# Side-chain changes in a minibinder against an IS402-like domain protein

A tryptophan on one of the target's helices presents its broad indole ring to two leucines of the starting binder, amid a surface rich in arginine. The target is an insertion element IS402-like domain-containing protein from Pseudomonadota, and the binder is a helical miniprotein of 63 residues. All structures and binding effects here are computed and would need testing by experiment.

Target sequence: MLTEAQWAVLAPLLEGCRPRGKTQPHDLKRTVDAILWRHWHDTNWRAVPDQYGPWWMAAQTFIRWSRLGVWEQLLARLESHFEEAGLPVPVIDHDEFAYGGARKKELQDSELQVRQIANMLLSVQQQAAVA

Starting binder: MSQEIKKTMYKLYKYYVEEEDFNDEDAIAYVLDDVQIQYGVEDLFELGRSNKETAEAYEAAVS

The binder's second helix supplies most of the starting interface, with helices 1 and 3 at its flanks. Each trial alters the working design, meaning the best variant so far, and is compared with it.

## Trial 1: L44Y/A55K

With L44Y/A55K installed, the design is predicted to be a far inferior binder. Leu44, in binder helix 3, rests against the target's Trp56, while Ala55 in the same helix has no stable target contact. The variant cannot be placed reliably on the target, so its new contacts are unknown. A larger, more polar tyrosine may fit poorly beside the indole, but the added lysine could also be responsible.

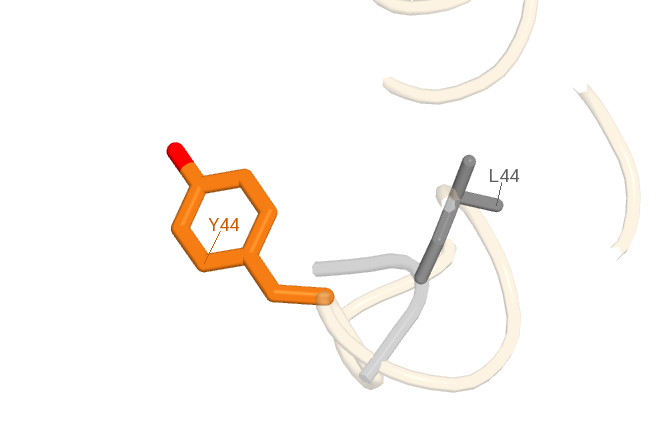
L44Y is shown with the old binder overlaid on the new pose, the old side chain gray and the new one orange; target residues, blue in these close-ups, are too distant to appear. Dashes in these pictures mark polar contacts in a single prediction; the text follows the consensus of the predictions, so the two can differ.

## Trial 2: Y30F/T54V

The prediction flags Y30F/T54V for a possible large loss of affinity. Tyr30, in binder helix 2, lies against the target's Ile63, Arg67 and Arg103, whereas Thr54 in binder helix 3 makes no lasting contact. No dependable binding arrangement emerges afterward. Both changes remove a hydroxyl, which might matter near the arginines or within the binder's own fold.

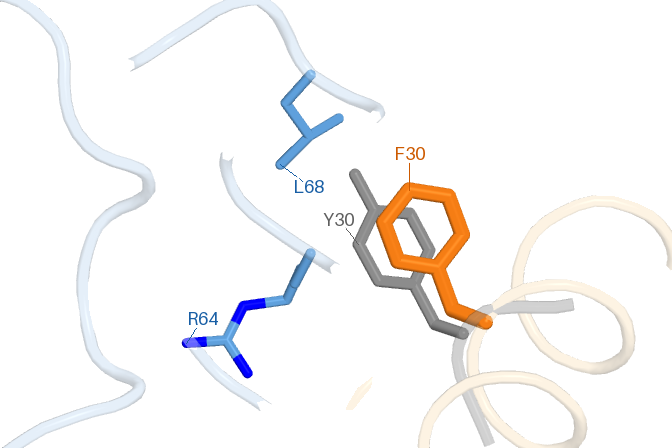
Y30F appears with target Arg64 and Leu68, the old binder superimposed on the new pose.

## Trial 3: D33G

The computed affinity with D33G trails that of the working design by a wide margin. Asp33, in binder helix 2, hydrogen-bonds to the target's Gln60, leans on Arg64 and forms salt bridges with Arg64 and Arg67. With glycine there, the binder's placement becomes uncertain. Losing the carboxylate probably explains this, and glycine's flexibility may also weaken the helix.

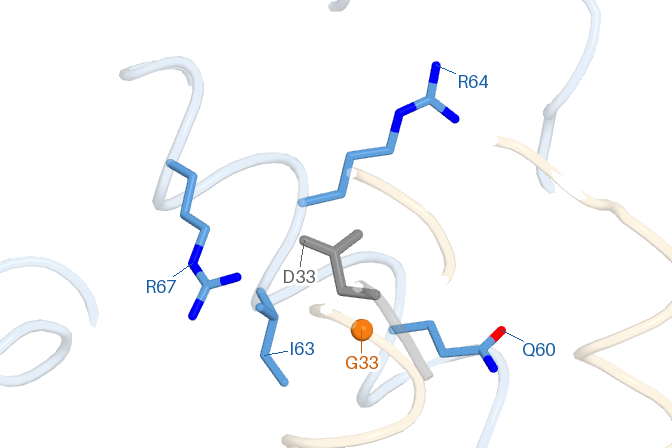
D33G is shown among target Gln60, Ile63, Arg64 and Arg67.

## Trial 4: Y30S/L32S

The Y30S/L32S variant is expected to lose much of its affinity. In binder helix 2, Tyr30 covers the target's Ile63, Arg67 and Arg103, and Leu32 meets the target's Trp56 and Gln60. The variant yields no trustworthy complex. Small, polar serines probably cannot bury the same surface, though the cost of each cannot be separated.

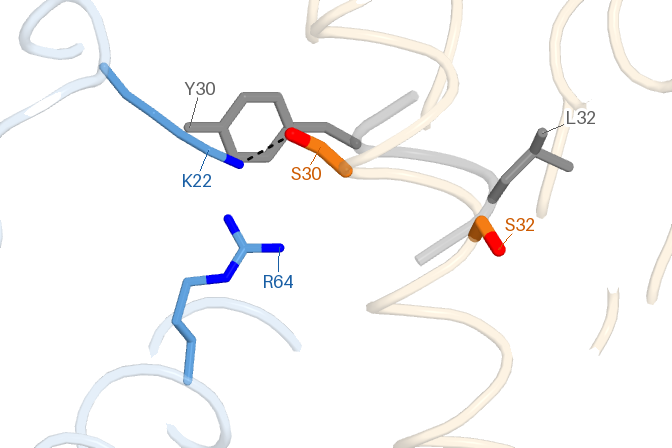
Y30S/L32S appears with target Lys22 and Arg64, the old binder overlaid on the new pose.

## Trial 5: Y16Q/Q36H

With Y16Q/Q36H installed, the design is modelled as a much poorer binder. Tyr16, in binder helix 1, hydrogen-bonds to the target's Arg67 and lies along Arg103. Gln36, in binder helix 2, hydrogen-bonds to the target's Gln60 and Arg64. The variant's position is too uncertain to assign contacts. Both replacements can form hydrogen bonds, but their reach and geometry may not suit these partners.

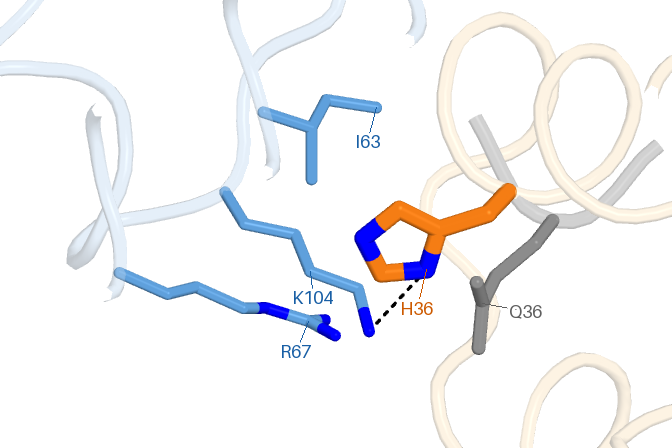
Q36H is shown with target Ile63, Arg67 and Lys104, the old binder superimposed on the new pose.

## Trial 6: L32M

The prediction flags L32M for a possible gain in affinity. Met32, in binder helix 2, touches the same target residues as the leucine, Trp56 and Gln60. Its longer, unbranched chain and polarizable sulfur may mould better to the indole.

Elsewhere, binder Lys52 comes to rest on target Trp56. Binder Asp26 eases away from target Leu107 and from the like charge of Glu111, which may relieve some repulsion. L32M is carried into the working design.

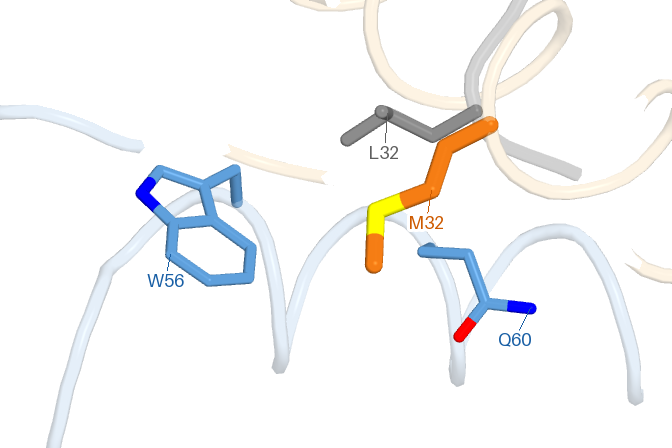
L32M is shown beside target Trp56 and Gln60.

## Trial 7: E25Y/K52F

The predicted affinity with E25Y/K52F falls far below that of the working design. Glu25, in binder helix 2, nestles among the target's Asn44, Trp45, Arg46 and Trp55. It hydrogen-bonds to the backbone of Trp45 and Arg46 and pairs with the charge of Arg46. Tyrosine keeps contact with Asn44, Arg46 and Trp55 but makes none of those polar bonds.

In binder helix 3, Phe52 only grazes target Trp55, where lysine lay against Trp56. Binder Gln36 gains contact with target Thr23, but binder Glu20 and Asp24 lose their respective salt bridges to target Arg103 and Arg46. The lost polar network is a plausible cause, although either change may contribute.

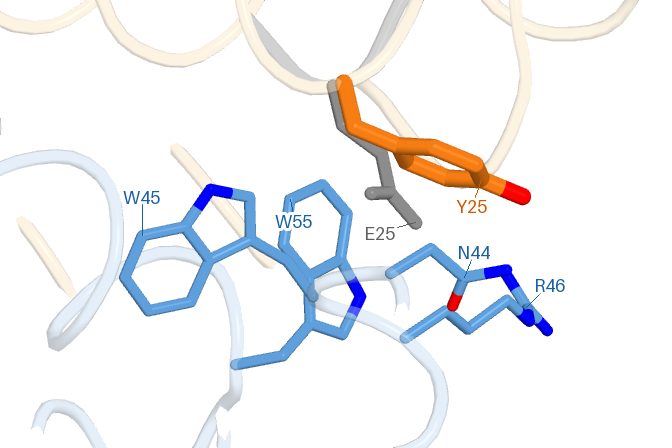
E25Y is shown among target Asn44, Trp45, Arg46 and Trp55.

## Trial 8: E42T/K52F

The E42T/K52F variant is predicted to suffer a large drop in affinity. Binder position 42, in a loop, has no persistent target contact with either side chain. Phe52 gives up the lysine's contact with target Trp56, and the salt bridge from binder Glu20 to target Arg103 disappears again. Suspicion falls on K52F because it is shared with the previous trial, but neither trial tests it alone.

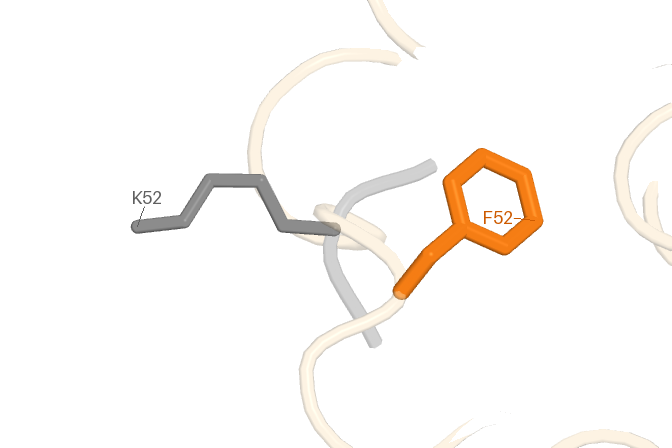
K52F appears with the old binder overlaid on the new pose and no target residue near enough to draw.

## Trial 9: A29T

With A29T installed, the design is expected to bind far more weakly. Ala29, in binder helix 2, sets its methyl group against the target's Ala59 and Ile63. The threonine variant has no well-defined place on the target. The likely reason is that this close approach leaves no room for a branched, polar side chain; threonine also favors helices less than alanine does.

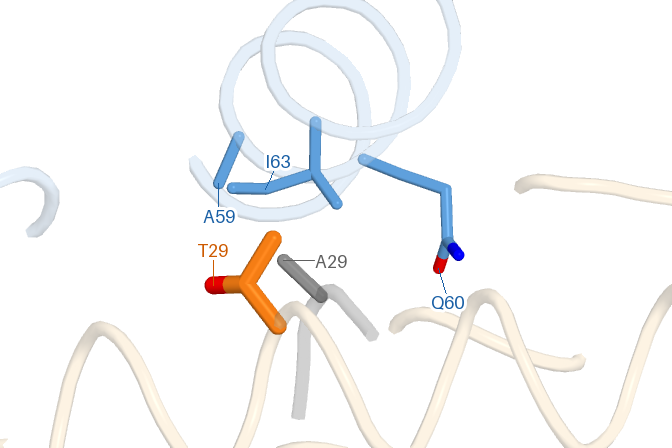
A29T is shown beside target Ala59, Gln60 and Ile63.

## Trial 10: E20K/E25D

E20K/E25D is flagged for a possible loss of modelled affinity. Glu20, in binder helix 1, forms a salt bridge with target Arg103, while Lys20 finds no steady partner. Binder Asp25 keeps the glutamate's backbone hydrogen bonds and salt bridge but no longer touches target Asn44.

Binder Tyr30, Gln36 and Glu42 gain contacts with target Leu107, Thr23 and Lys22, respectively. Binder Tyr16, Asp21 and Lys52 lose theirs with target Arg103, Lys104 and Trp56. Reversing a charge beside an arginine and shortening a closely fitted acid could each carry a cost.

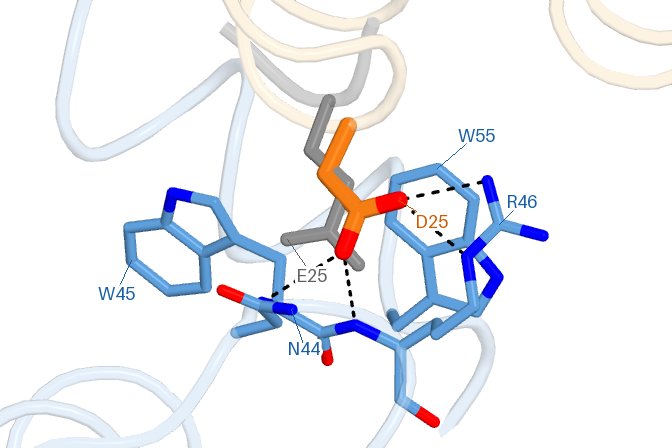
E25D is shown among target Asn44, Trp45, Arg46 and Trp55.

## Trial 11: Y15N

The computed affinity with Y15N trails that of the working design. There, Tyr15 in binder helix 1 hydrogen-bonds to target Arg103. Asparagine, probably too short to span the gap, makes no stable contact. Binder Phe22 gains contact with target Leu107, but binder Asp26 again approaches the negative charge of target Glu111, which may add to the penalty.

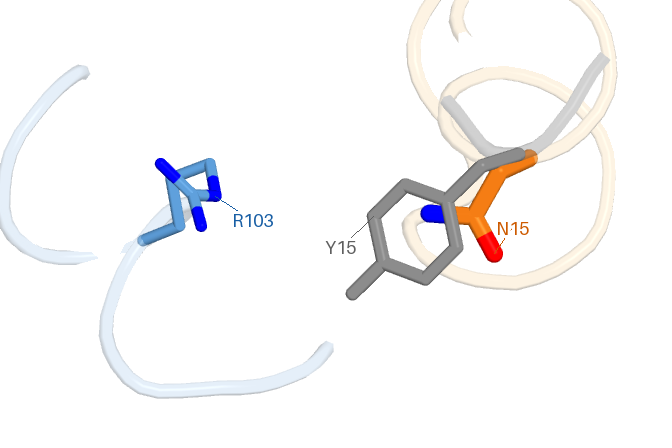
Y15N is shown with target Arg103.

## Trial 12: D26T/K52E

The D26T/K52E variant is predicted to gain affinity. In binder helix 2, Asp26 only brushes target Trp45 and Leu107, and Thr26 brushes just Leu107. Binder Glu52 still lies against target Trp56 and adds a hydrogen bond to it, while binder Asp21 loses a backbone hydrogen bond to target Lys104.

A carboxylate can accept a hydrogen bond from an indole NH, as a lysine side chain cannot, and neutral threonine may avoid repulsion from target Glu111. Either could explain the gain. Both changes join L32M in the working design.

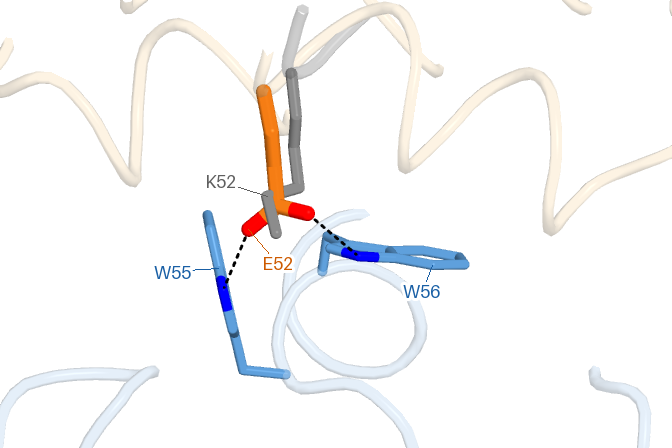
K52E is shown beside target Trp55 and Trp56.

## Trial 13: D24Y/G48L

With D24Y/G48L installed, the design is computed to be a far weaker binder. In binder helix 2, Tyr24 still touches target Arg46 but lacks the aspartate's salt bridge. In binder helix 3, Leu48 presses on target Trp56, which glycine hardly reached, and binder Leu44 regains contact with that residue.

However, binder Ala29 parts from target Ile63, and binder Phe45 from target Pro54 and Met57. Added bulk may wedge the surfaces apart, and the missing charge pair may matter too.

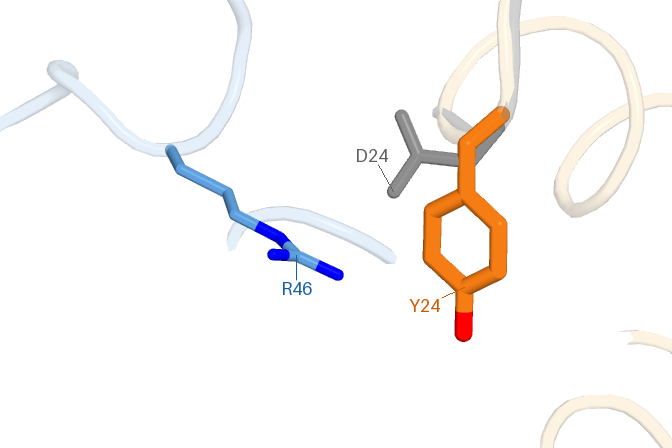
D24Y is shown with target Arg46.

## Trial 14: D33E

The prediction flags D33E for a possible loss of affinity. Binder Glu33 retains the hydrogen bond to target Gln60 and the salt bridge to Arg64, and newly touches Ile63, but loses the salt bridge to Arg67. The extra methylene seems to shift the carboxylate from a spot where it serves both arginines. The penalty is milder than with glycine, consistent with part of the network surviving.

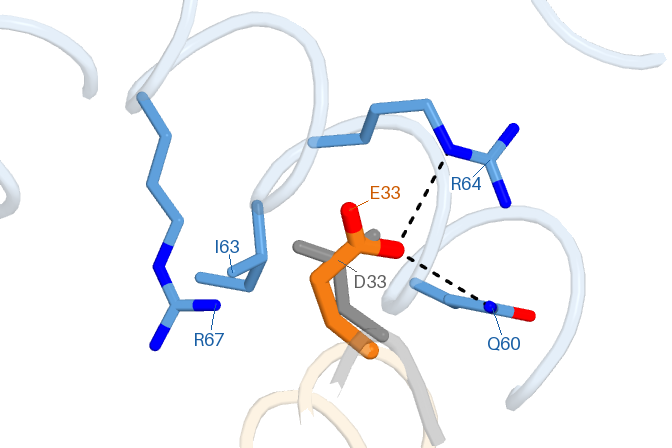
D33E is shown among target Gln60, Ile63, Arg64 and Arg67.

## Trial 15: Y16L/E25Y

The expected affinity with Y16L/E25Y lags far behind that of the working design. Leucine cannot reproduce the hydrogen bond from binder Tyr16 to target Arg67. Tyrosine lacks the carboxylate with which binder Glu25 grips target Trp45 and Arg46. No reliable complex is predicted, perhaps because separate polar anchors are removed together.

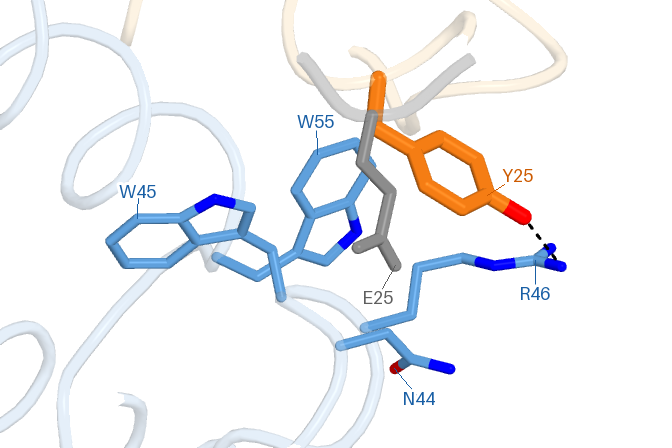
E25Y appears with target Asn44, Trp45, Arg46 and Trp55.

## Trial 16: D34E

The D34E variant is predicted to lose a great deal of affinity. Aspartate and glutamate at this position in binder helix 2 both form a salt bridge with target Arg67, so the contacts do not explain the result.

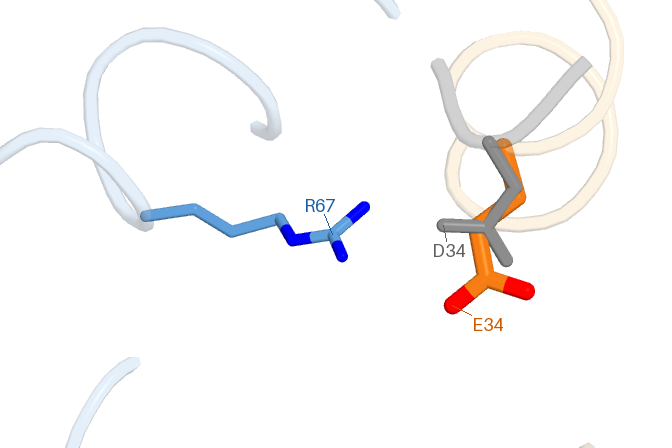
D34E is shown with target Arg67.

## The resulting design

The best design of the series carries D26T/L32M/K52E. Its interface is modelled with confidence, and it is predicted to bind far better than the starting design.

Final binder: MSQEIKKTMYKLYKYYVEEEDFNDETAIAYVMDDVQIQYGVEDLFELGRSNEETAEAYEAAVS

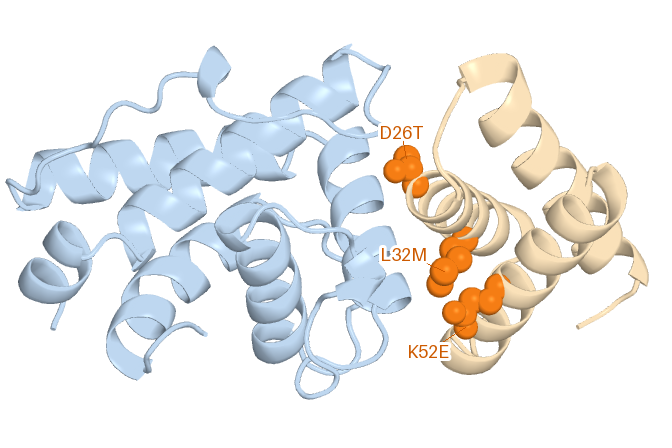
The whole final complex shows the target in pale blue and the binder in pale orange, with the D26T/L32M/K52E side chains as orange spheres.

## What this target wants from a binder

The predictions favor precisely placed acids along binder helix 2. Asp24 and Glu25 engage target Arg46, with Glu25 also holding the target backbone. Binder Asp33 bridges target Arg64 and Arg67, and binder Asp34 pairs with that same Arg67. Length matters as well as charge, since aspartate is preferred to glutamate at both 33 and 34.

Between these charges, the modelled interface is closely fitted. Binder Ile28 meets target Trp55, a small Ala29 faces target Ala59 and Ile63, and Tyr30 covers target Ile63 and Arg67. Around target Trp56, the favored binder offers flexible Met32, aromatic Phe45 and hydrogen-bonding Glu52, the last tested only together with Thr26. At the flanks, the predictions support keeping long hydrogen-bonding side chains at binder Tyr15, Tyr16 and Gln36.

They argue against threonine at binder position 29, glycine at 33 and asparagine at 15. Paired changes also caution against tyrosine in place of the acids at 24 and 25, serines at 30 and 32, a positive charge at 20, and extra bulk at 44, 48 or 52.